Designing a minibinder against a BURP domain-containing protein

The target is a BURP domain-containing protein from Nymphaea colorata.

Target sequence: MFSIQPHSEHASLTSQTLADCEMPALKGEVKYCATSLESMIDFVVAELGSREIHTVVTSVVNKEEKVKARTYRVGDGGGKVISSKVVACHDVMFPYVVFYCHIFPGTRPYMVPLIADDGSQVNAIALCHFDTSKWNPGHASFQLLGVKPGTVPICHFIVKDLAWVPN

Starting binder, 72 residues: MREEDFSIEPLEARLDDDARVVFLLVRRRRDGRILGFPSAPPEELRRPLDELRERLEDFFRRNGYRPDDFLI

Folding the sequences together gives this model.
């Protein structure tokens, strides 16, 4: 018989998910913890103002791969904005399927071409938050980068999260 | 710092006419998995990249990698 220990990584992540879902939204943020794909889509449709929506995902362009890439560079054209709005949904740890979805004012999704040293290309999706003025000053991004809320945009690649945009 | 080794590769990018940023492309060495980490404009990242790398390594050492720390 197996049981989850109170100190296990799974138990800790489950407790953090519950806390994140129960925390009040930041000013300007709209958030929702969806327990089904249908309720997630309902939230996204409401917040994007459109029933015509899709996800954007990081994708590999060159299918004739083989050699594992060691380094990347950004393609000459740089990143291109995908949409003026985006809803990000995070698959979070809980005893059943839960998605932490939210939208911030001033967040934009970009497609950023990454060119590997083996010649392959990854179309990486990044989210940029241009207004962080209402974020918690203790957020890891500020500590890691040595910046303050509301002073600079914070961008990051998305890997396994869902980014919903209007068609 | 324990069993997790990471590589950090700074990638400067122009994002249309909106911004210039330095992405910190963080990868877990054992499987090459790309992790999304925060970036900022180059002029705001005036510290050496080794200092930023040390901060990320120290953060991982103390806390482990937890994606929920970056629900953004």
């Amino acid at each position: 018989m197996f049981s989850i220990q109170p100190h296990s990584e799974h138990a800790s992540l489950t407790s953090q998910t519950l806390a994140d879902c129960e925390m009040p939204a930041l000013k300007g943020e709209v958030k929702y913890c969806a327990t089904s794909l249908e309720s997630m889509i309902d939230f996204v449709v409401a917040e994007l103002g459109s029933r015509e929506i899709h996800t954007v995902v990081t994708s590999v362009v060159n299918k004739e791969e083989k050699v594992k890439a060691r380094t990347y560079r950004v393609g000459d054209g740089g990143g291109k904005v995908i949409s003026s709005k985006v809803v990000a949904c995070h698959d979070v740890m809980f005893p059943y399927v839960v998605f932490y979805c939210h939208i911030f004012p001033g967040t934009r999704p970009y497609m950023v071409p990454l060119i590997a040293d083996d010649g392959s290309q990854v179309n990486a999706i990044a989210l940029c938050h241009f207004d962080t003025s209402k974020w918690n000053p203790g957020h890891a991004s500020f500590q890691l980068l040595g910046v303050k809320p509301g002073t600079v945009p914070i961008c990051h690649f998305i890997v396994k999260d869902l980014a919903w945009v209007p068609n | 710092m324990r069993e997790e080794d990471f590589s950090i590769e700074p990638l400067e990018a122009r994002l249309d006419d909106d911004a210039r940023v330095v992405f910190l492309l963080v990868r877990r060495r054992r499987d090459g998995r790309i992790l999304g980490f925060p970036s900022a404009p180059p002029e705001e990242l005036r510290r050496p990249l080794d200092e930023l790398r040390e901060r990320l390594e120290d953060f991982f050492r103390r806390n482990g990698y937890r994606p929920d720390d970056f629900l953004i």

Nothing here is measured in a lab: the structures, and the verdict on each change, are computed by a prediction model.

Step 1 pairs Arg33Tyr with Ser39Met. In the binder, Arg33 sits near a like charge, target Lys160, and Ser39 lies in the third strand, hydrogen-bonded to the backbone of target Cys155. The variant scores far below the starting design. Tyr33 rests against Lys160, but Met39 trades the Cys155 bonds for contact with target Leu145. Losing that strand pairing probably outweighs any relief from charge repulsion.

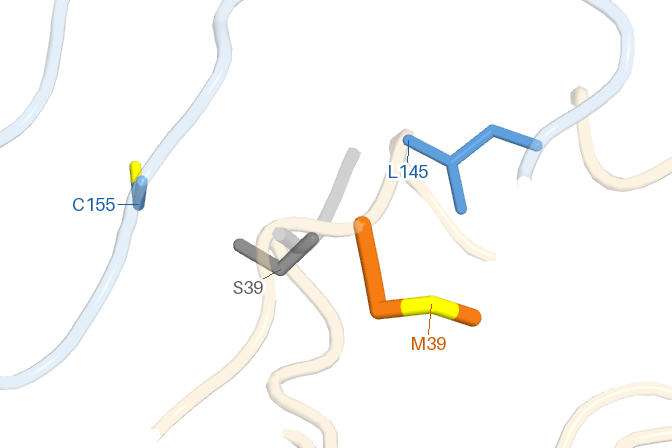
Ser39Met near target Leu145 and Cys155, with the old side chain gray, the new one orange and target residues blue. Throughout, dashed lines are the polar contacts of just the one model drawn; the text counts only contacts that most of the models share.

Step 2 tries Asp16Gln and Phe23Val. The binder's Asp16, in a loop, forms a salt bridge with target Lys80 and bonds to the backbone on either side of it. Its Phe23, in the second strand, covers target Val112, Ala126, Cys155 and Phe157. Predicted affinity falls sharply, and the model cannot place the binder reliably. Removing a charge or shrinking a central hydrophobic side chain could each be responsible.

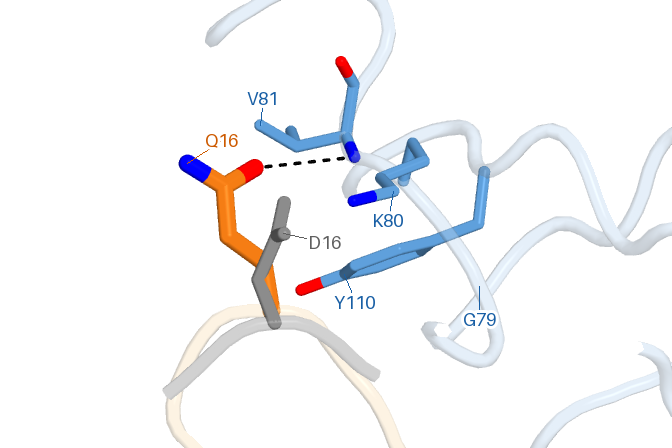
Asp16Gln with target Gly79, Lys80, Val81 and Tyr110.

Step 3 combines Ser39Met, at the Cys155 pairing, with Leu71Val, in a tail residue that only grazes target His90. The result is a large predicted loss, with no dependable binding mode. Methionine at 39 has now appeared in two poor variants, which casts suspicion on its bulk.

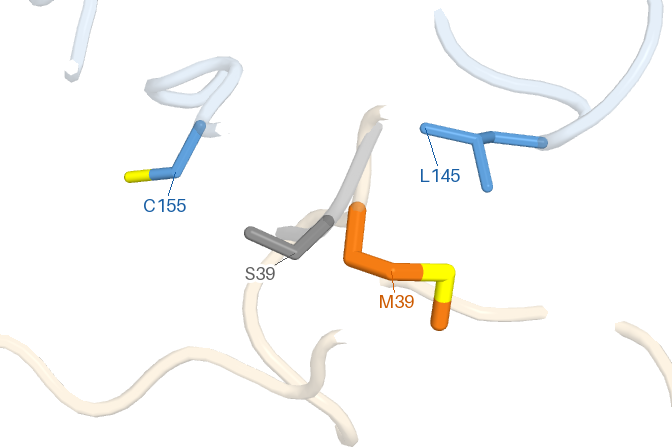
Ser39Met beside target Leu145 and Cys155.

Step 4 makes Phe23Asn and Leu25Glu. These second-strand residues share target Phe157, and Leu25 also meets target Tyr72. The binder becomes far less likely to bind, by the model, and its position is uncertain. Polar groups pay to shed their water, and this greasy patch probably offers little in return.

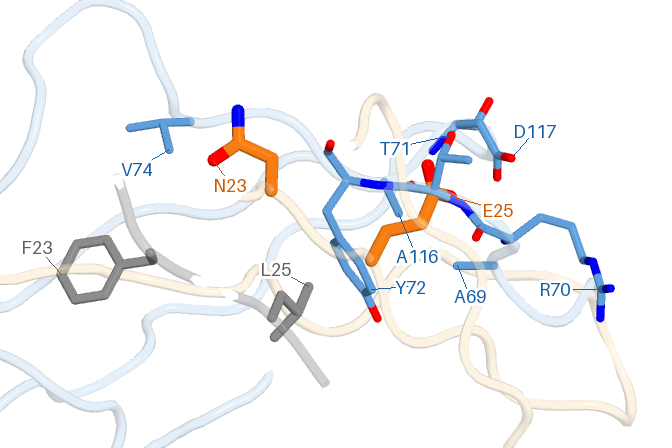
Phe23Asn and Leu25Glu laid onto the earlier pose, near target Ala69 to Tyr72 and Val74.

Step 5 brings Leu15Ala and Phe37Trp. Leu15 in the binder's first strand leans on target Tyr110, and Phe37 in a loop leans on target Leu144. This pair scores far below the incumbent, which is still the starting design. No trustworthy complex emerges, so a gap left by alanine and crowding by tryptophan both remain possible causes.

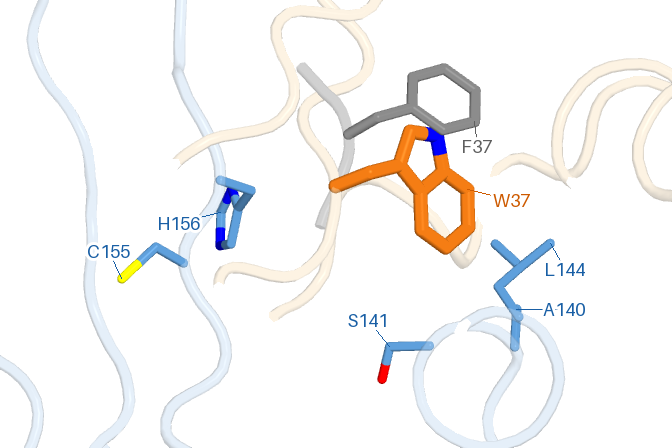
Phe37Trp with target Ala140, Ser141, Leu144, Cys155 and His156.

Step 6 uses Phe37Ala and Ser39Arg, changing the binder residues that meet target Leu144 and Cys155. Predicted affinity drops steeply, and the model settles on no clear arrangement. Arginine is another long side chain where two strands come close, though the lost aromatic ring could also matter.

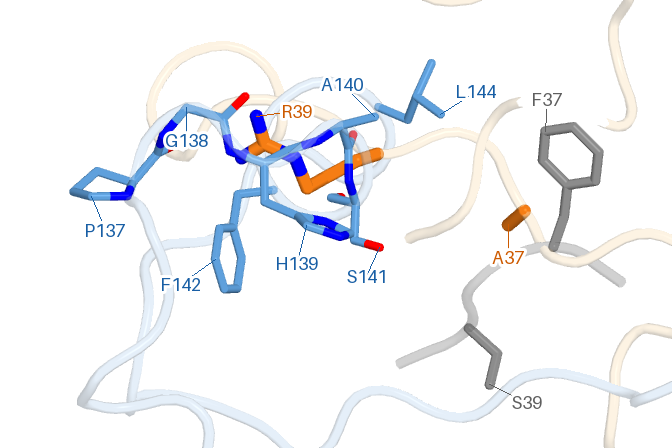
Ser39Arg and Phe37Ala laid onto the earlier pose, near target Pro137 to Phe142 and Leu144.

Step 7 introduces Leu24Gln and Phe59His. The binder's Leu24 just brushes target Leu145, while Phe59, on its helix, contacts target Ala140 and Leu144. A large predicted loss follows, without a reliable pose. Both mutations add polarity, which may weaken the binder's own core or its hold on this nonpolar target helix.

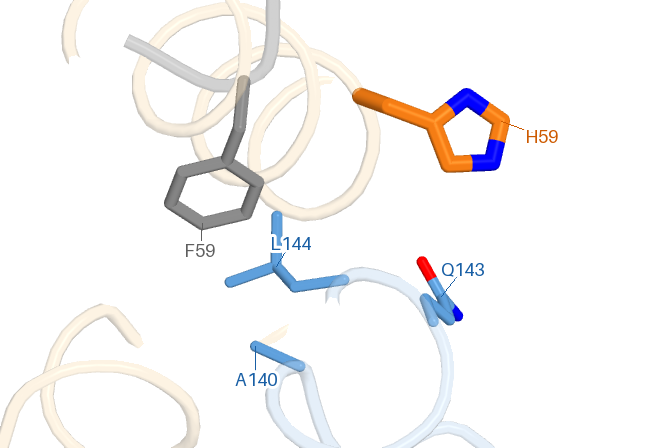
Phe59His laid onto the earlier pose, beside target Ala140, Gln143 and Leu144.

Step 8 joins Glu9Gln to Phe37Ala. Binder Glu9, in the first strand, lies against target Thr71 and Tyr72 and bonds to the latter's backbone; Phe37 touches target Leu144. The variant scores above the incumbent and replaces it. Gln9 keeps the same contacts, while Ala37 now meets target Phe157 and makes a backbone hydrogen bond with it. A smaller side chain may let the strand pairing extend, though the credit cannot be split. In hindsight, Ser39Arg looks the likelier problem in step 6.

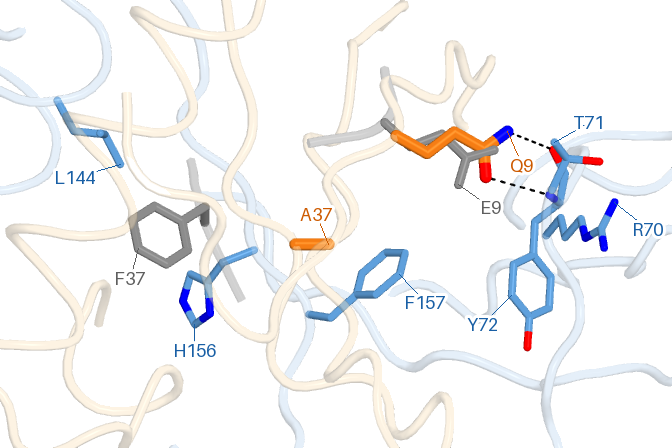
Glu9Gln and Phe37Ala with target Arg70 to Tyr72, Leu144, His156 and Phe157.

Step 9 tests Arg27Leu and Leu71Val. In the new incumbent, Arg27 touches target Tyr72 and bonds to the backbone of target Ala69, and Leu71 contacts target His156. Predicted affinity falls a long way, leaving the placement unresolved. Leucine's side chain cannot supply that hydrogen bond, but Leu71Val also appeared in step 3 and may share the blame.

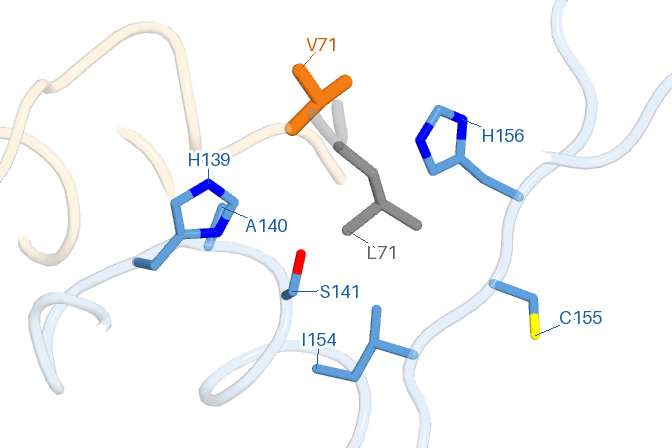
Leu71Val laid onto the earlier pose, near target His139 to Ser141 and Ile154 to His156.

Step 10 makes Ala37Lys and Pro38Ile, where the binder pairs with target Phe157 and touches target Leu144. By the model, binding is much less likely, and no convincing pose remains. Lysine restores bulk at 37, and losing proline frees the neighboring backbone; either could upset the pairing.

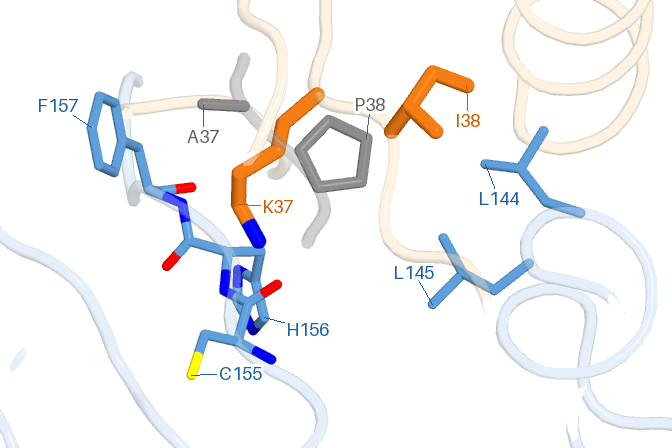
Ala37Lys and Pro38Ile laid onto the earlier pose, with target Leu144, Leu145 and Cys155 to Phe157.

Step 11 changes the tail with Leu71Asn and Ile72Thr. Both binder residues contact target His156, and Ile72 also meets target His102, His129 and Trp135. The variant scores about level with the incumbent, which stays. Asn71 moves to target Asp161, and Thr72 hydrogen-bonds with all three histidines. Polar contacts seem able to stand in for nonpolar ones here.

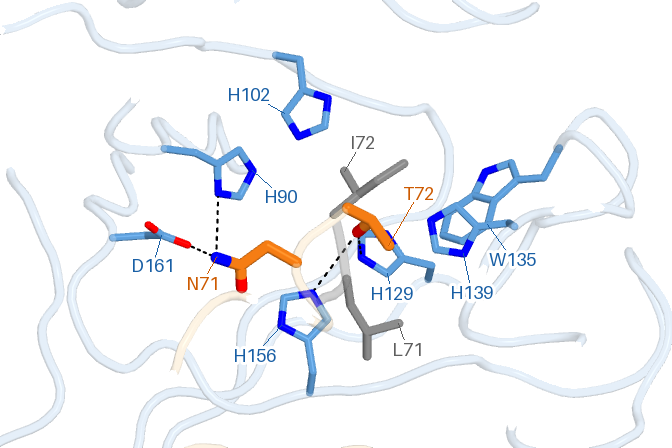
Ile72Thr and Leu71Asn among target His90, His102, His129, Trp135, His139, His156 and Asp161.

Step 12 tries Ile34Glu and Asp68Asn in two binder loops. Ile34 touches target Val122, while Asp68 lies against target Val159 and the like-charged Asp161. The predicted loss is large and the pose uncertain. Any benefit from neutralizing Asp68 may be swamped by putting a charge against valine.

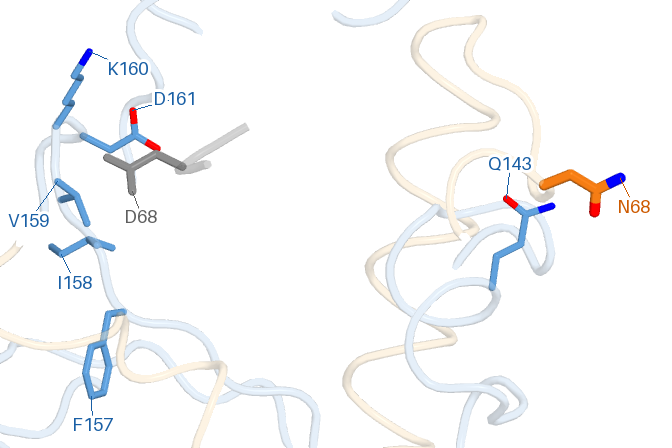
Asp68Asn laid onto the earlier pose, near target Gln143 and Phe157 to Asp161.

Step 13 pairs Asp18Ser with Ser39Val. Binder Asp18 forms a salt bridge with target Arg108, bonds to Tyr110 and touches Phe130; Ser39 pairs with target Cys155. The variant lands far below the incumbent, and the binder shifts. Val39 keeps the backbone pairing, but Ser18 retains only the Phe130 contact. Binder Asp17 takes over Arg108, apparently without making up for the lost anchor or for valine's extra bulk.

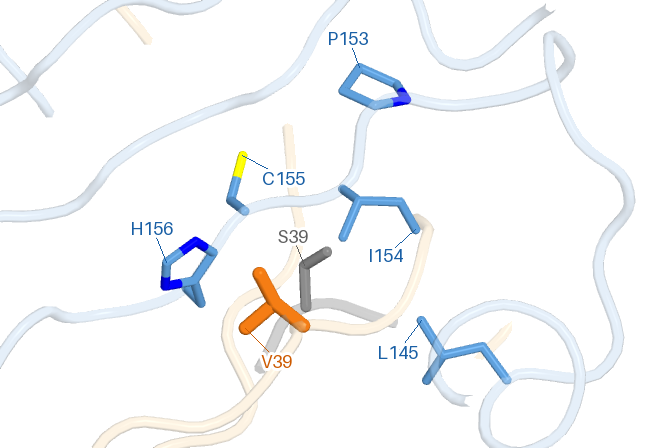
Ser39Val with target Leu145 and Pro153 to His156.

Step 14 brings Arg27Gln and Ser39Ala, at the binder's contacts with target Ala69 and Tyr72 and with target Cys155, respectively. Predicted affinity rises, and both mutations are carried forward. Gln27 touches Ala69 and Tyr72 and bonds to the backbone of target Arg70, while Ala39 preserves the strand pairing. Glutamine may suit a spot beside target Lys68 and Arg70 because it donates hydrogen bonds without a positive charge. Alanine fits the idea that 39 should stay small, though neither mutation is tested alone.

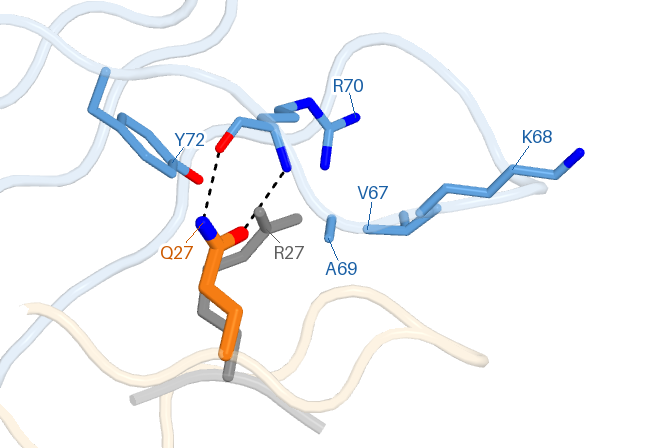
Arg27Gln with target Val67 to Arg70 and Tyr72.

Step 15 makes Leu11Asp and Ala40Asn. The binder's Leu11 rests on target Tyr72, and Ala40 lightly contacts target Leu145, Val147 and Pro153. The model returns a heavy predicted loss and cannot dock the binder with confidence. Both mutations bring polar groups to largely nonpolar surfaces, and aspartate is also a poor strand former.

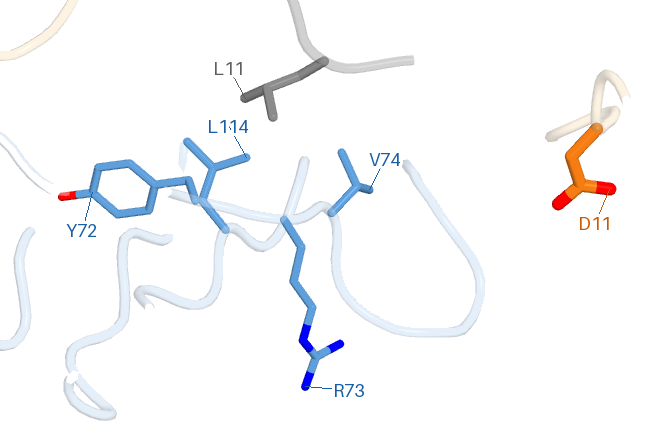
Leu11Asp laid onto the earlier pose, with target Tyr72, Arg73, Val74 and Leu114.

Step 16 tests Leu25Phe and Arg28Tyr. Binder Leu25 sits against target Tyr72 and Phe157, and Arg28 scarcely reaches target Ala69. This design is far less likely to bind, by the model, and has no well-defined pose. Phenylalanine keeps position 25 hydrophobic but may be too large for the space; the tyrosine's role is unclear.

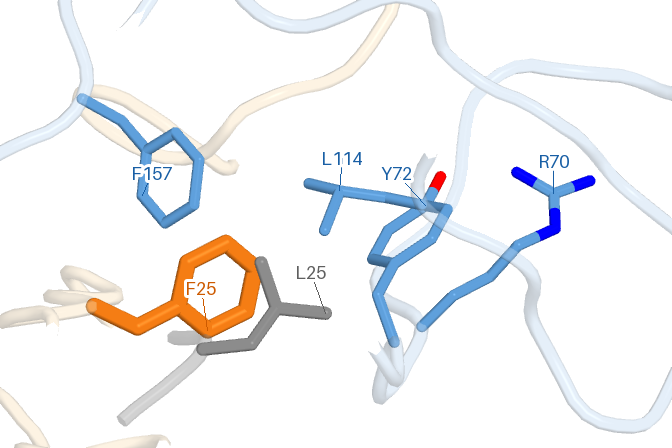
Leu25Phe among target Arg70, Tyr72, Leu114 and Phe157.

Step 17 combines Asp69Arg and Ile72Ser in the binder's tail. Asp69 has no lasting target contact, and Ile72 now only skims target His129, Trp135, His139 and His156. The result is a predicted gain and a new incumbent. Arg69 forms a salt bridge with target Asp20, while Ser72 hydrogen-bonds to target His90 and touches His156. Together they plausibly fasten a loosely held tail.

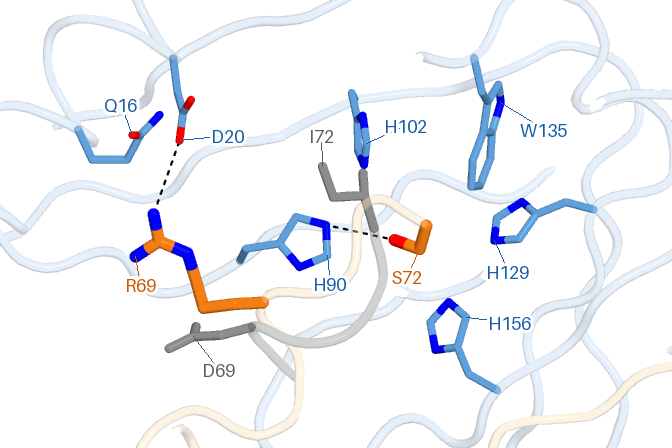
Ile72Ser and Asp69Arg with target Gln16, Asp20, His90, His102, His129, Trp135 and His156.

Step 18 tries Leu56Val and Leu71Phe. Both binder leucines make only glancing contact, Leu56 from the helix with target Leu144, and Leu71 with target Trp135 and His139. The variant scores below the incumbent. Both new residues reach Leu144, and Phe71 also engages target His156, but binder Val21 loses target Cys155 and binder Phe23 loses target Val112. The local additions may come at the expense of the central strand's fit.

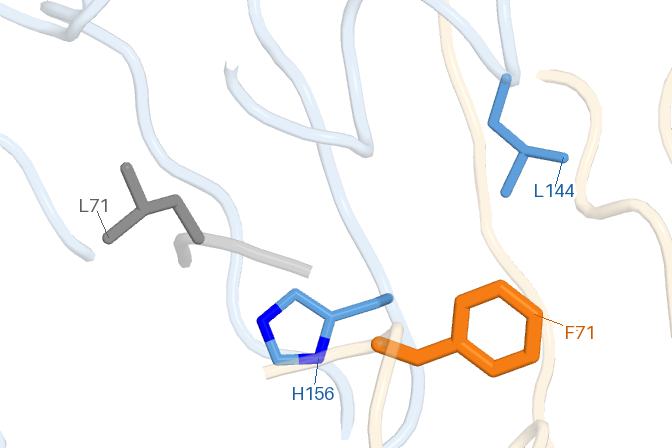
Leu71Phe with target Leu144 and His156, the old binder laid onto the new pose.

Step 19 makes Ala19Arg and Leu35Ala. Binder Ala19 touches target Phe130, and Leu35 is at the fringe of target Val159. Predicted affinity falls substantially. Both contacts persist, but the binder's Asp18 loses its hold on target Arg108 and Tyr110. A bulky positive neighbor may pull that aspartate out of position.

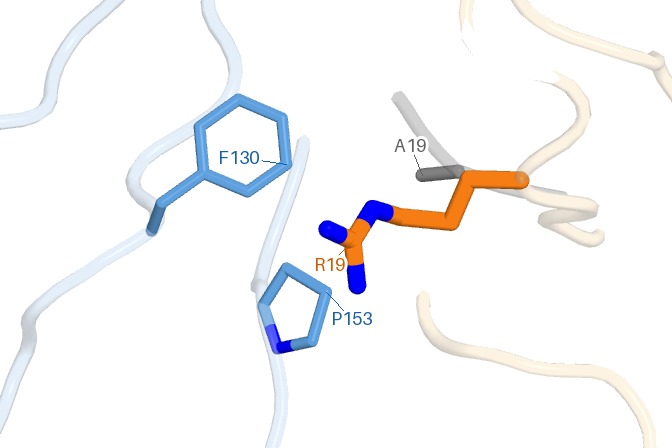
Ala19Arg beside target Phe130 and Pro153.

The best design overall comes from step 17 and carries Glu9Gln, Arg27Gln, Phe37Ala, Ser39Ala, Asp69Arg and Ile72Ser. It scores far above the start, with a confidently predicted interface.

Final binder: MREEDFSIQPLEARLDDDARVVFLLVQRRRDGRILGAPAAPPEELRRPLDELRERLEDFFRRNGYRPDRFLS

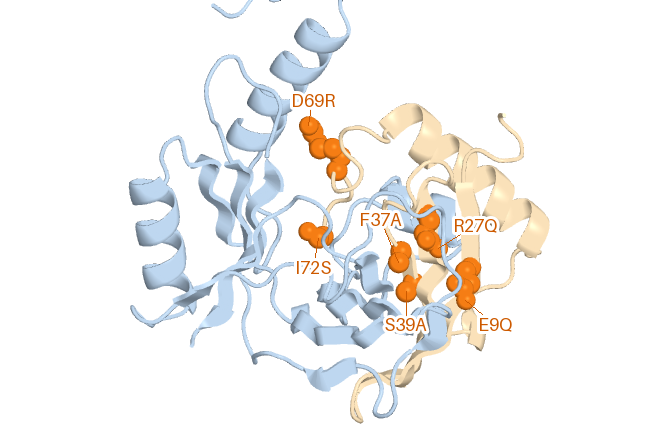
The final complex, with the target pale blue, the binder pale orange and side chains that differ from the start as orange spheres.

Because mutations came in pairs, the lessons for single positions are inferences. The predictions favor a hydrophobic center: binder Leu11, Phe23 and Leu25 over the patch that includes target Tyr72, Val112 and Phe157, supported by Leu15 on target Tyr110, Ile34 on target Val122 and Phe59 on target Leu144. They also favor small residues at binder 37 and 39, where the backbone runs close to target Phe157 and Cys155.

Around that center, the preferred side chains are polar and matched to a partner. Binder Asp16 and Asp18 pair with target Lys80 and Arg108, and binder Arg69 with target Asp20. Glutamines at binder 9 and 27 lie along the target's stretch from Ala69 to Tyr72, and a small hydroxyl-bearing residue at binder 72 suits the target's histidine cluster.

By the model, the things to avoid are polar groups or size changes in the hydrophobic center, anything larger than serine at 39, bulk at 19 or 37, and extra tail contacts that cost the central strand its own.